# Shaping a nanobody interface against UPF0235 protein JZK55_21320

The target was UPF0235 protein JZK55_21320 from Nitrospirota, possibly a single domain of it: MDLPHIKVKDGIIIQVKVTPRSSKREIAGVEGNIIRIKLTAPPVGGAANEQLIELLSKTLSIKKGNIEIVKGDSSRCKIIKIKGLSEEVLKMRIL

The starting binder was a nanobody (VHH): QVQLVETGGGLVQPGGSLRLSCTASGFTFSDFGMRWVRQAPGKGLEWLSGISKNGNITTYADSVKGRFTISRDNAKNTLYLQMNSLQPDDTAVYFCAARRLYAVDGGIPQPPQEYWGQGTQVTVSS

Here is the predicted structure of the unmutated complex.
């Protein structure tokens, strides 16, 4: 299994599936090319998106400004662009 | 006290098989992703394989894909590496390592954590 799906010129694009209203904020696992993430925020109001960006920033050591939700702002299934991250580094940090 | 203890190393002929075990204590094993890393004589560390904390996702370096199988038993706090078709260039010290990622639990940040075993020697020689 390989984590990242798409390389871009200055980073990577990943798929994320969010489980809202969880007891923890955490990366819960990887399933195929989808990173499963638990968040405590409800699925509305932007709070979940803020938690998602913070969790990814802390886990991957990437500035929040380099993490962008490019699709799925209001969806549990999201497409995230992360600048300054390679597939190799993502794999090393997640597994 | 945290411990990761590798067992199952030894001397094996080319083409042979070994199964390594790594037994964990002193931490919540099921919170940690696990990996195998080896160091051949005079070389740097080589990452071999990783497994997610619930065991549902595995990944392998190209050098061992198809020959090595990682698995874990969270009820026994044990990580395994089945090594088949061993060749002399697989000779190395094999380490298990545990990693817990950053999380927030009950509003309390949980920093990332990493633990390493002491390693077990695998020698492939006729």
């Amino acid at each position: 299994m390989d984590l990242p799906h798409i390389k871009v010129k200055d980073g990577i694009i990943i798929q994320v599936k969010v489980t809202p209203r969880s007891s923890k904020r955490e990366i819960a696992g990887v399933e195929g090319n989808i990173i499963r993430i638990k968040l405590t925020a409800p699925p509305v109001g932007g709070a979940a998106n803020e938690q998602l960006i913070e969790l990814l920033s802390k886990t991957l050591s990437i500035k929040k400004g380099n993490i962008e939700i490019v699709k799925g702002d209001s969806s549990r299934c999201k497409i995230i662009k992360i600048k300054g991250l390679s597939e190799e580094v993502l794999k090393m940090r997640i597994l | 006290q945290v411990q990761l203890v590798e067992t199952g190393g030894g001397l094996v002929q080319p083409g042979g098989s070994l199964r390594l075990s790594c037994t964990a204590s002193g931490f919540t094993f099921s919170d940690f992703g696990m990996r195998w890393v080896r160091q051949a004589p005079g070389k740097g560390l080589e990452w071999l394989s990783g497994i997610s904390k619930n065991g549902n996702i595995t990944t392998y370096a190209d050098s061992v894909k198809g020959r090595f199988t990682i698995s874990r038993d969270n009820a026994k706090n044990t990580l395994y590496l089945q090594m088949n078709s061993l060749q002399p260039d697989d000779t190395a010290v094999y380490f298990c390592a545990a990693r817990r990622l950053y999380a927030v639990d009950g509003g309390i940040p949980q920093p990332p954590q990493e633990y390493w075993g002491q390693g077990t020697q695998v020698t492939v020689s006729s």

The site comprised a target loop and strand running from K24 to E31, a helix bearing L55, K58 and T59, and the C-terminal stretch around M92 to L95. The nanobody approached it with its CDR2 and CDR3 loops and part of its framework. Numbering is sequential along each chain and follows no antibody scheme.

All structures and all gains, losses and neutral outcomes here were computed, not measured. Each candidate was made from the best design so far, called the reference, and compared with it.

## CDR2 and CDR3 along the target strand

The first candidate carried I57S, and predicted affinity increased. In CDR2, I57 had rested against target V30 and E31, whereas serine touched only V30. A small polar residue may have suited this spot better than a bulky hydrophobic one, although the contacts alone did not explain the gain. This candidate became the reference.

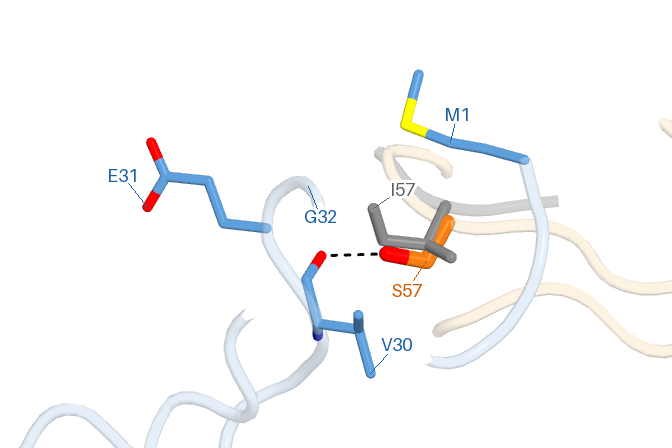
I57S near target V30, E31 and G32, with the old side chain in gray, the new one in orange and target residues in blue. In every panel, a dashed line is a polar contact in that particular model; some don't hold up in repeat predictions, and the text doesn't count them.

V104E, in CDR3, was expected to hurt. Valine had lain against target R25, and their backbones shared a hydrogen bond. Glutamate preserved this arrangement and added a salt bridge to R25, while binder W47 and T58 gained contacts elsewhere. The loss was therefore not evident from the contacts, though an exposed salt bridge often fails to repay the cost of stripping water from its charges. V104 was retained.

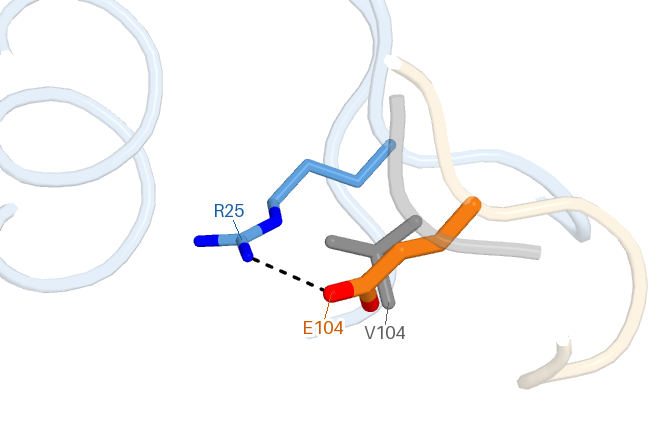
V104E beside target R25.

## Facing the target helices

With R35H+Y102L, predicted affinity decreased sharply. R35 in CDR1 had hydrogen-bonded to the backbone of target M92 and L95, and Y102 in CDR3 had leaned on target L55 and K58. The candidate could not be placed reliably on the target, so its contacts were unknown. Either the shorter reach of histidine or the loss of the tyrosine ring could have been responsible, and neither mutation was kept.

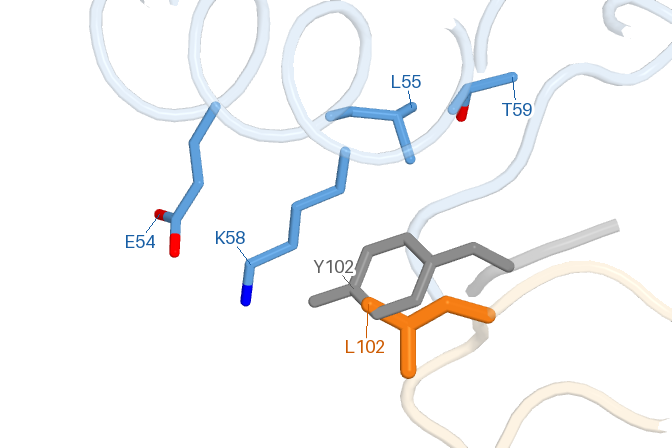
Y102L with target E54, L55, K58 and T59.

Y102F alone was expected to hurt greatly. Phenylalanine lacks only the hydroxyl of tyrosine, yet no trustworthy binding arrangement emerged. This suggested that a purely hydrophobic ring was insufficient beside target L55 and K58, where a polar group could face water or charged neighbours. The reference kept Y102.

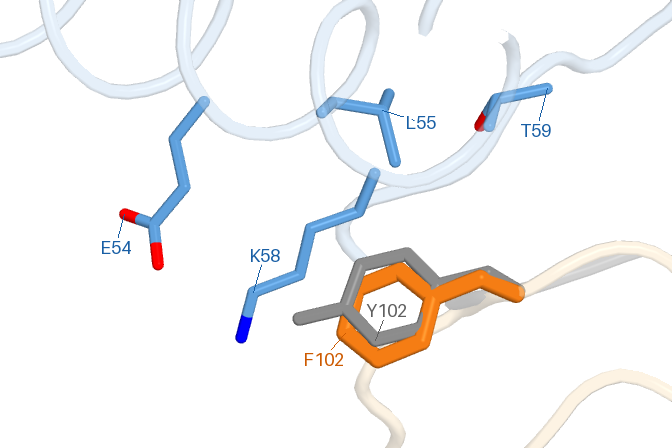
Y102F with target E54, L55, K58 and T59.

## Between the strand and the C-terminus

S52G+N56I, both in CDR2, produced a large increase in predicted affinity. Position 52 only grazed target L95 before and after, while I56 reached target E31 where asparagine had made no lasting contact. Binder W47 also gained contact with target M92, and binder L101 with target T59. Glycine may have let the loop settle while isoleucine added contact surface, but their contributions were not separated. Both entered the reference.

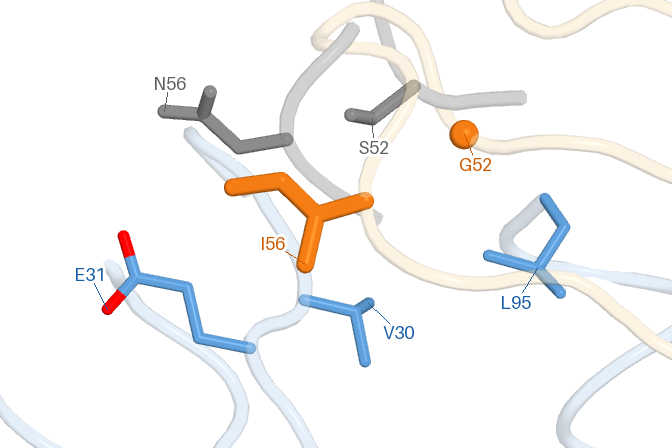
S52G+N56I near target V30, E31 and L95.

Predicted affinity decreased steeply with G52S+A103S. The restored S52 brushed target L95 as glycine had, and S103 in CDR3 met target E26 as alanine had, so the contacts offered no explanation. The result was consistent with a preference for glycine at 52, but A103S could also have contributed. The pair was discarded.

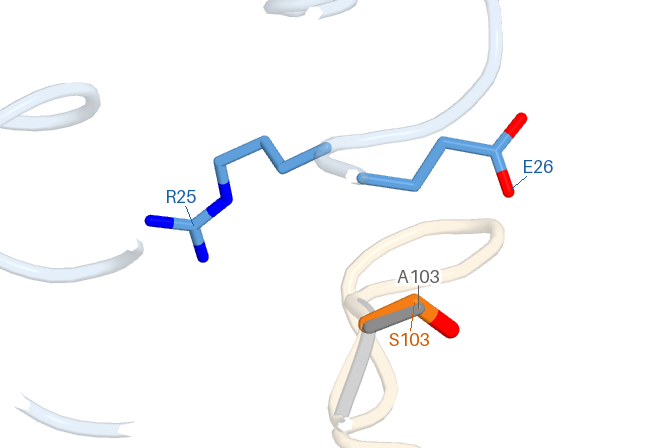
A103S beside target R25 and E26.

L101I left predicted affinity about the same. Leucine had nestled among target I27, T59 and I94. Isoleucine kept I27 and traded the others for L95, while binder Y102 gained a hydrogen bond to target E54. This largely hydrophobic patch seemed to accept either branching pattern, and L101 stayed.

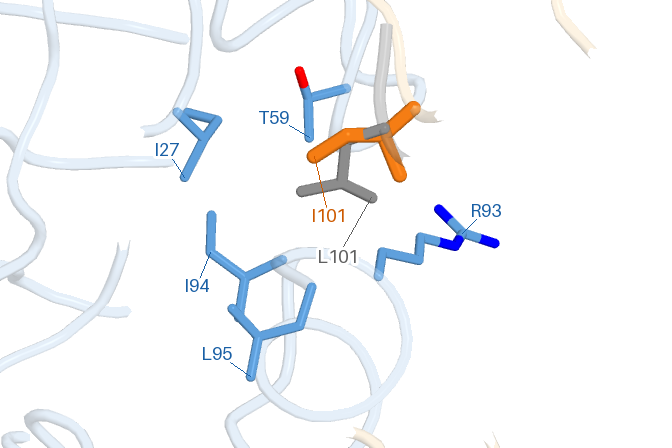
L101I among target I27, T59, I94 and L95.

N54Y+R99D was expected to hurt severely. In the reference, binder N54 had only skimmed target V30 and E31, and binder R99 had lightly touched target M92 and R93. The candidate gave no dependable model of the complex. Reversing a charge near backbone carbonyls at the end of a helix could have been unfavorable, as could added bulk in CDR2. Both mutations were dropped.

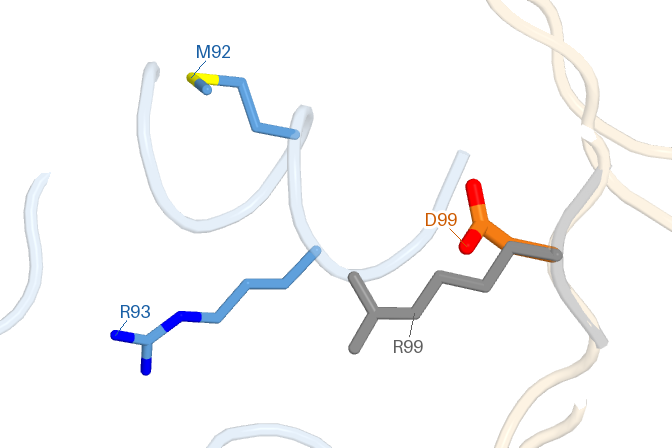
R99D near target M92 and R93, with the candidate superimposed on the reference pose.

S57G decreased predicted affinity. In this reference, S57 hydrogen-bonded to the backbone of target V30 and sat against V30 and L95. Glycine retained only a faint touch on V30, and a new hydrogen bond from binder R99 to the target L95 backbone evidently did not compensate. Serine was kept, having outperformed both isoleucine and glycine, plausibly because it combined small size with a hydroxyl.

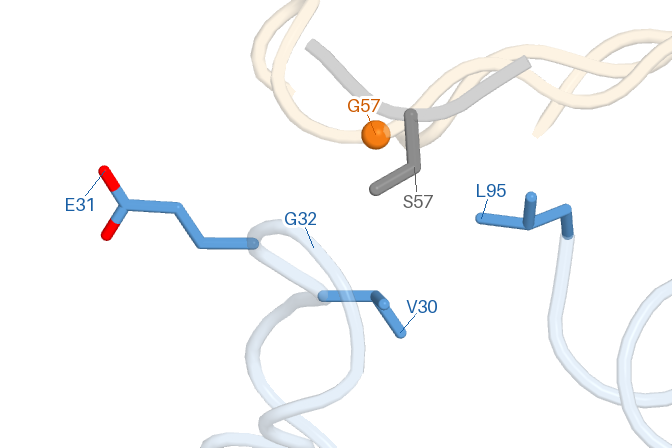
S57G near target V30, E31, G32 and L95.

## The CDR3 surface

A103Q was expected to help. Glutamine lay against target E26 just as alanine had, and binder L101 lost its contact with target T59. A longer, neutral polar side chain may have suited this charged stretch of the target, but no new interaction accounted for the gain. A103Q was carried into the reference.

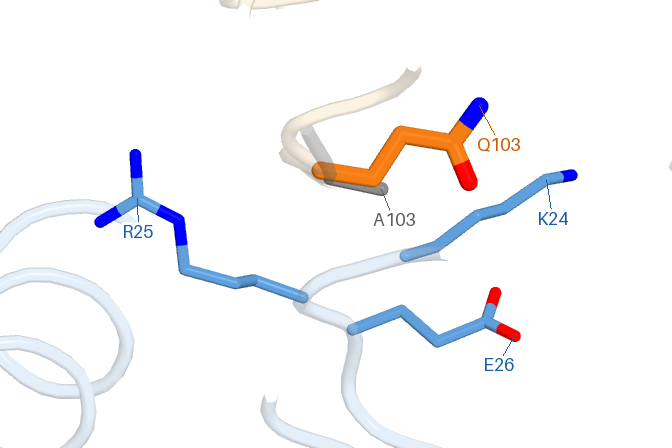
A103Q beside target K24, R25 and E26.

Y102W made little difference to predicted affinity. Tryptophan covered target L55 and K58, as tyrosine had, and extended to E54. Both side chains are aromatic and can donate a hydrogen bond, a combination that phenylalanine and leucine lack and that may explain the tolerance. Y102 remained in the reference.

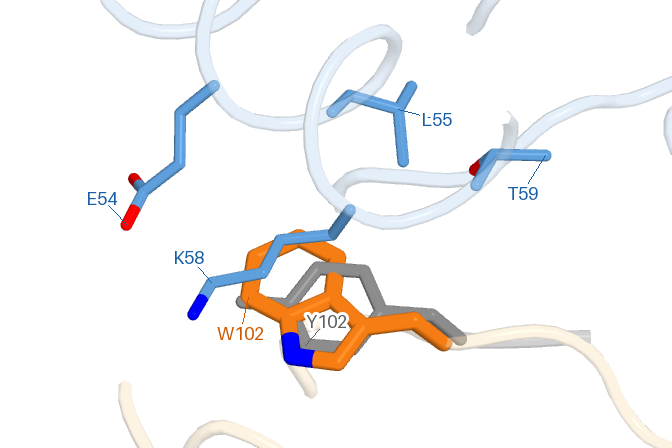
Y102W against target E54, L55, K58 and T59.

## CDR2 and the charged rim

G52I caused a large decrease in predicted affinity. Where glycine had scarcely met target L95, isoleucine pressed against target G29. Binder S57 lost its own contact with G29, binder W47 lost target K91, and binder R35 lost its hydrogen bond to the target M92 backbone. Although binder R99 gained hydrogen bonds to the backbone of target M92 and R93, the added bulk appeared to unsettle the surrounding fit. G52 was retained.

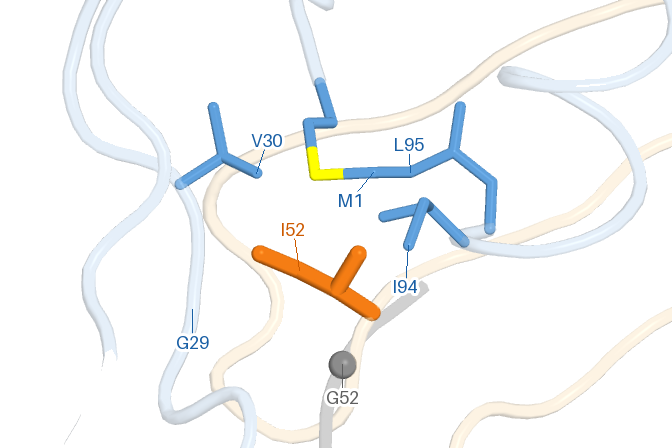
G52I among target G29, V30, I94 and L95.

S57L+Q103K was expected to hurt. Leucine touched target V30, K91, I94 and L95 but could not supply serine's hydrogen bond. Lysine stayed against target E26 while bringing a positive charge close to target K24. Binder K53 and N54 gained hydrogen bonds to the target strand, whereas binder W47 and T59 lost contacts with the C-terminal stretch. The missing hydroxyl, charge repulsion or the shifted fit could each have mattered, and the reference stood.

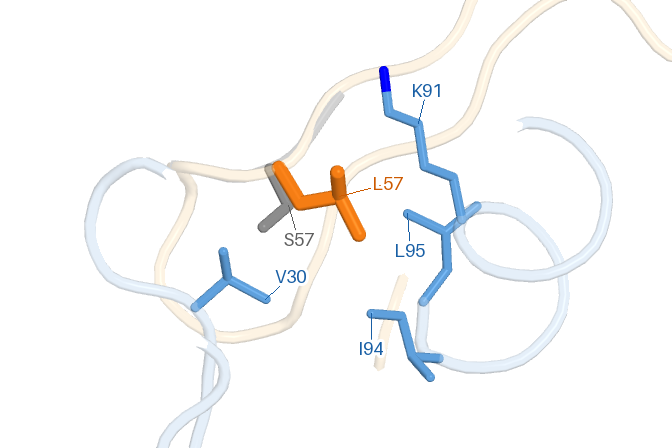
S57L near target V30, K91, I94 and L95, with the reference binder superimposed on the candidate's pose.

Predicted affinity was essentially unchanged by D105W. Aspartate and tryptophan each rested against target K24 despite their different size and charge, suggesting that this CDR3 position made few chemical demands. D105 stayed.

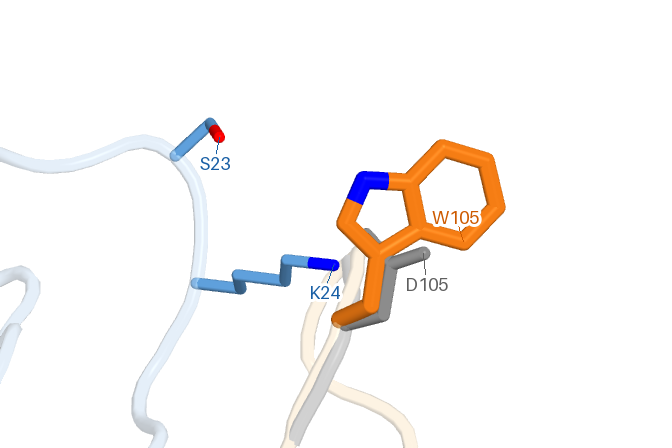
D105W beside target S23 and K24.

G52S+S57T was expected to hurt substantially. Position 52 remained at the fringe of target L95. Threonine kept contact with target V30 and L95 but, despite its hydroxyl, lost the hydrogen bond to the V30 backbone, along with the contact to G29. Binder T59 and D62 lost their hydrogen bond and salt bridge, respectively, to target K91, although binder R99 and L101 gained contacts nearby. Crowding from either mutation may have displaced the loop, and neither was adopted.

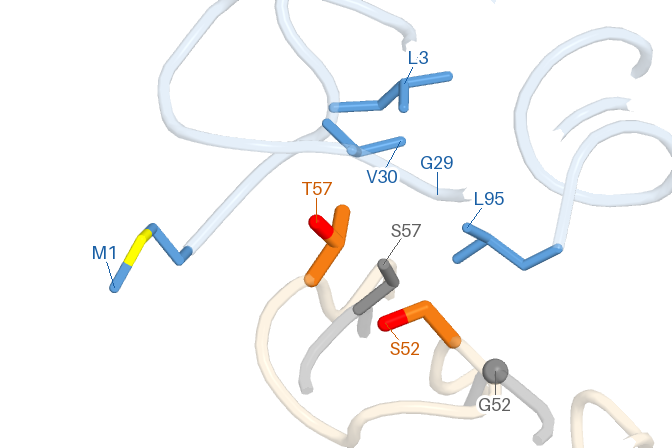
G52S+S57T near target G29, V30 and L95.

K53H was predicted to be roughly neutral. Lysine had formed a salt bridge with target E26, whereas histidine found no persistent partner. That salt bridge apparently contributed little net stability, and the reference kept K53.

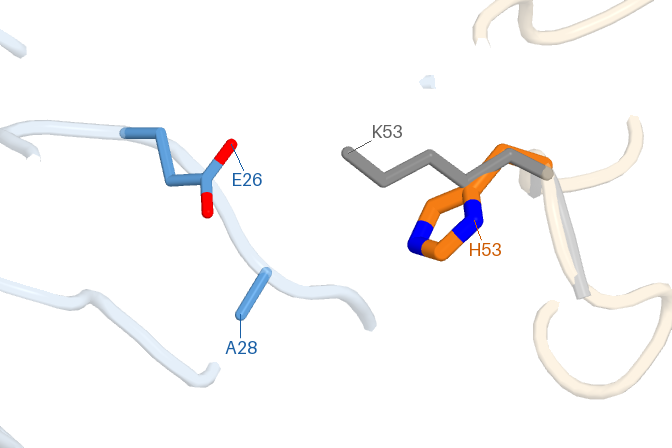
K53H near target E26 and A28.

## The interface as a whole

The best design carried S52G+N56I+I57S+A103Q, and its predicted affinity was far above that of the start: QVQLVETGGGLVQPGGSLRLSCTASGFTFSDFGMRWVRQAPGKGLEWLSGIGKNGISTTYADSVKGRFTISRDNAKNTLYLQMNSLQPDDTAVYFCAARRLYQVDGGIPQPPQEYWGQGTQVTVSS

In its confidently modelled interface, CDR3 spanned target K24 to I27 and the helix at L55 and K58. Binder S57 held the strand at target V30, while binder R35, W47, T59, Y60 and D62 gathered around target K91 and M92.

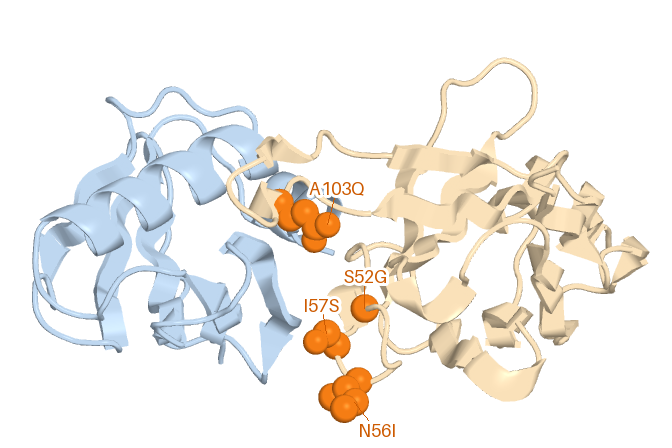
The final complex, with the target in pale blue, the binder in pale orange and side chains that differ from the start as orange spheres.

In CDR2, the predictions favored small residues near target G29, V30 and L95: glycine at 52, and serine at 57 to bond with the V30 backbone. Isoleucine at 56 accompanied a large gain but was never tested alone. In CDR3, they favored a branched hydrophobic residue at 101 against target I27, an aromatic hydrogen-bond donor at 102 against the helix, glutamine over alanine at 103, and valine over glutamate at 104, where the backbone paired with target R25. Binder positions 53 and 105 tolerated the replacements tried.

The predictions argued against bulk at 52, against enlarging or removing the serine side chain at 57, and against a purely hydrophobic residue at 102. They also supported keeping binder R35 and R99 and avoiding lysine at 103, though that evidence came only from paired mutations. Overall, they favored a close, uncrowded fit with hydrogen bonds to the target backbone over extra bulk or salt bridges at the rim.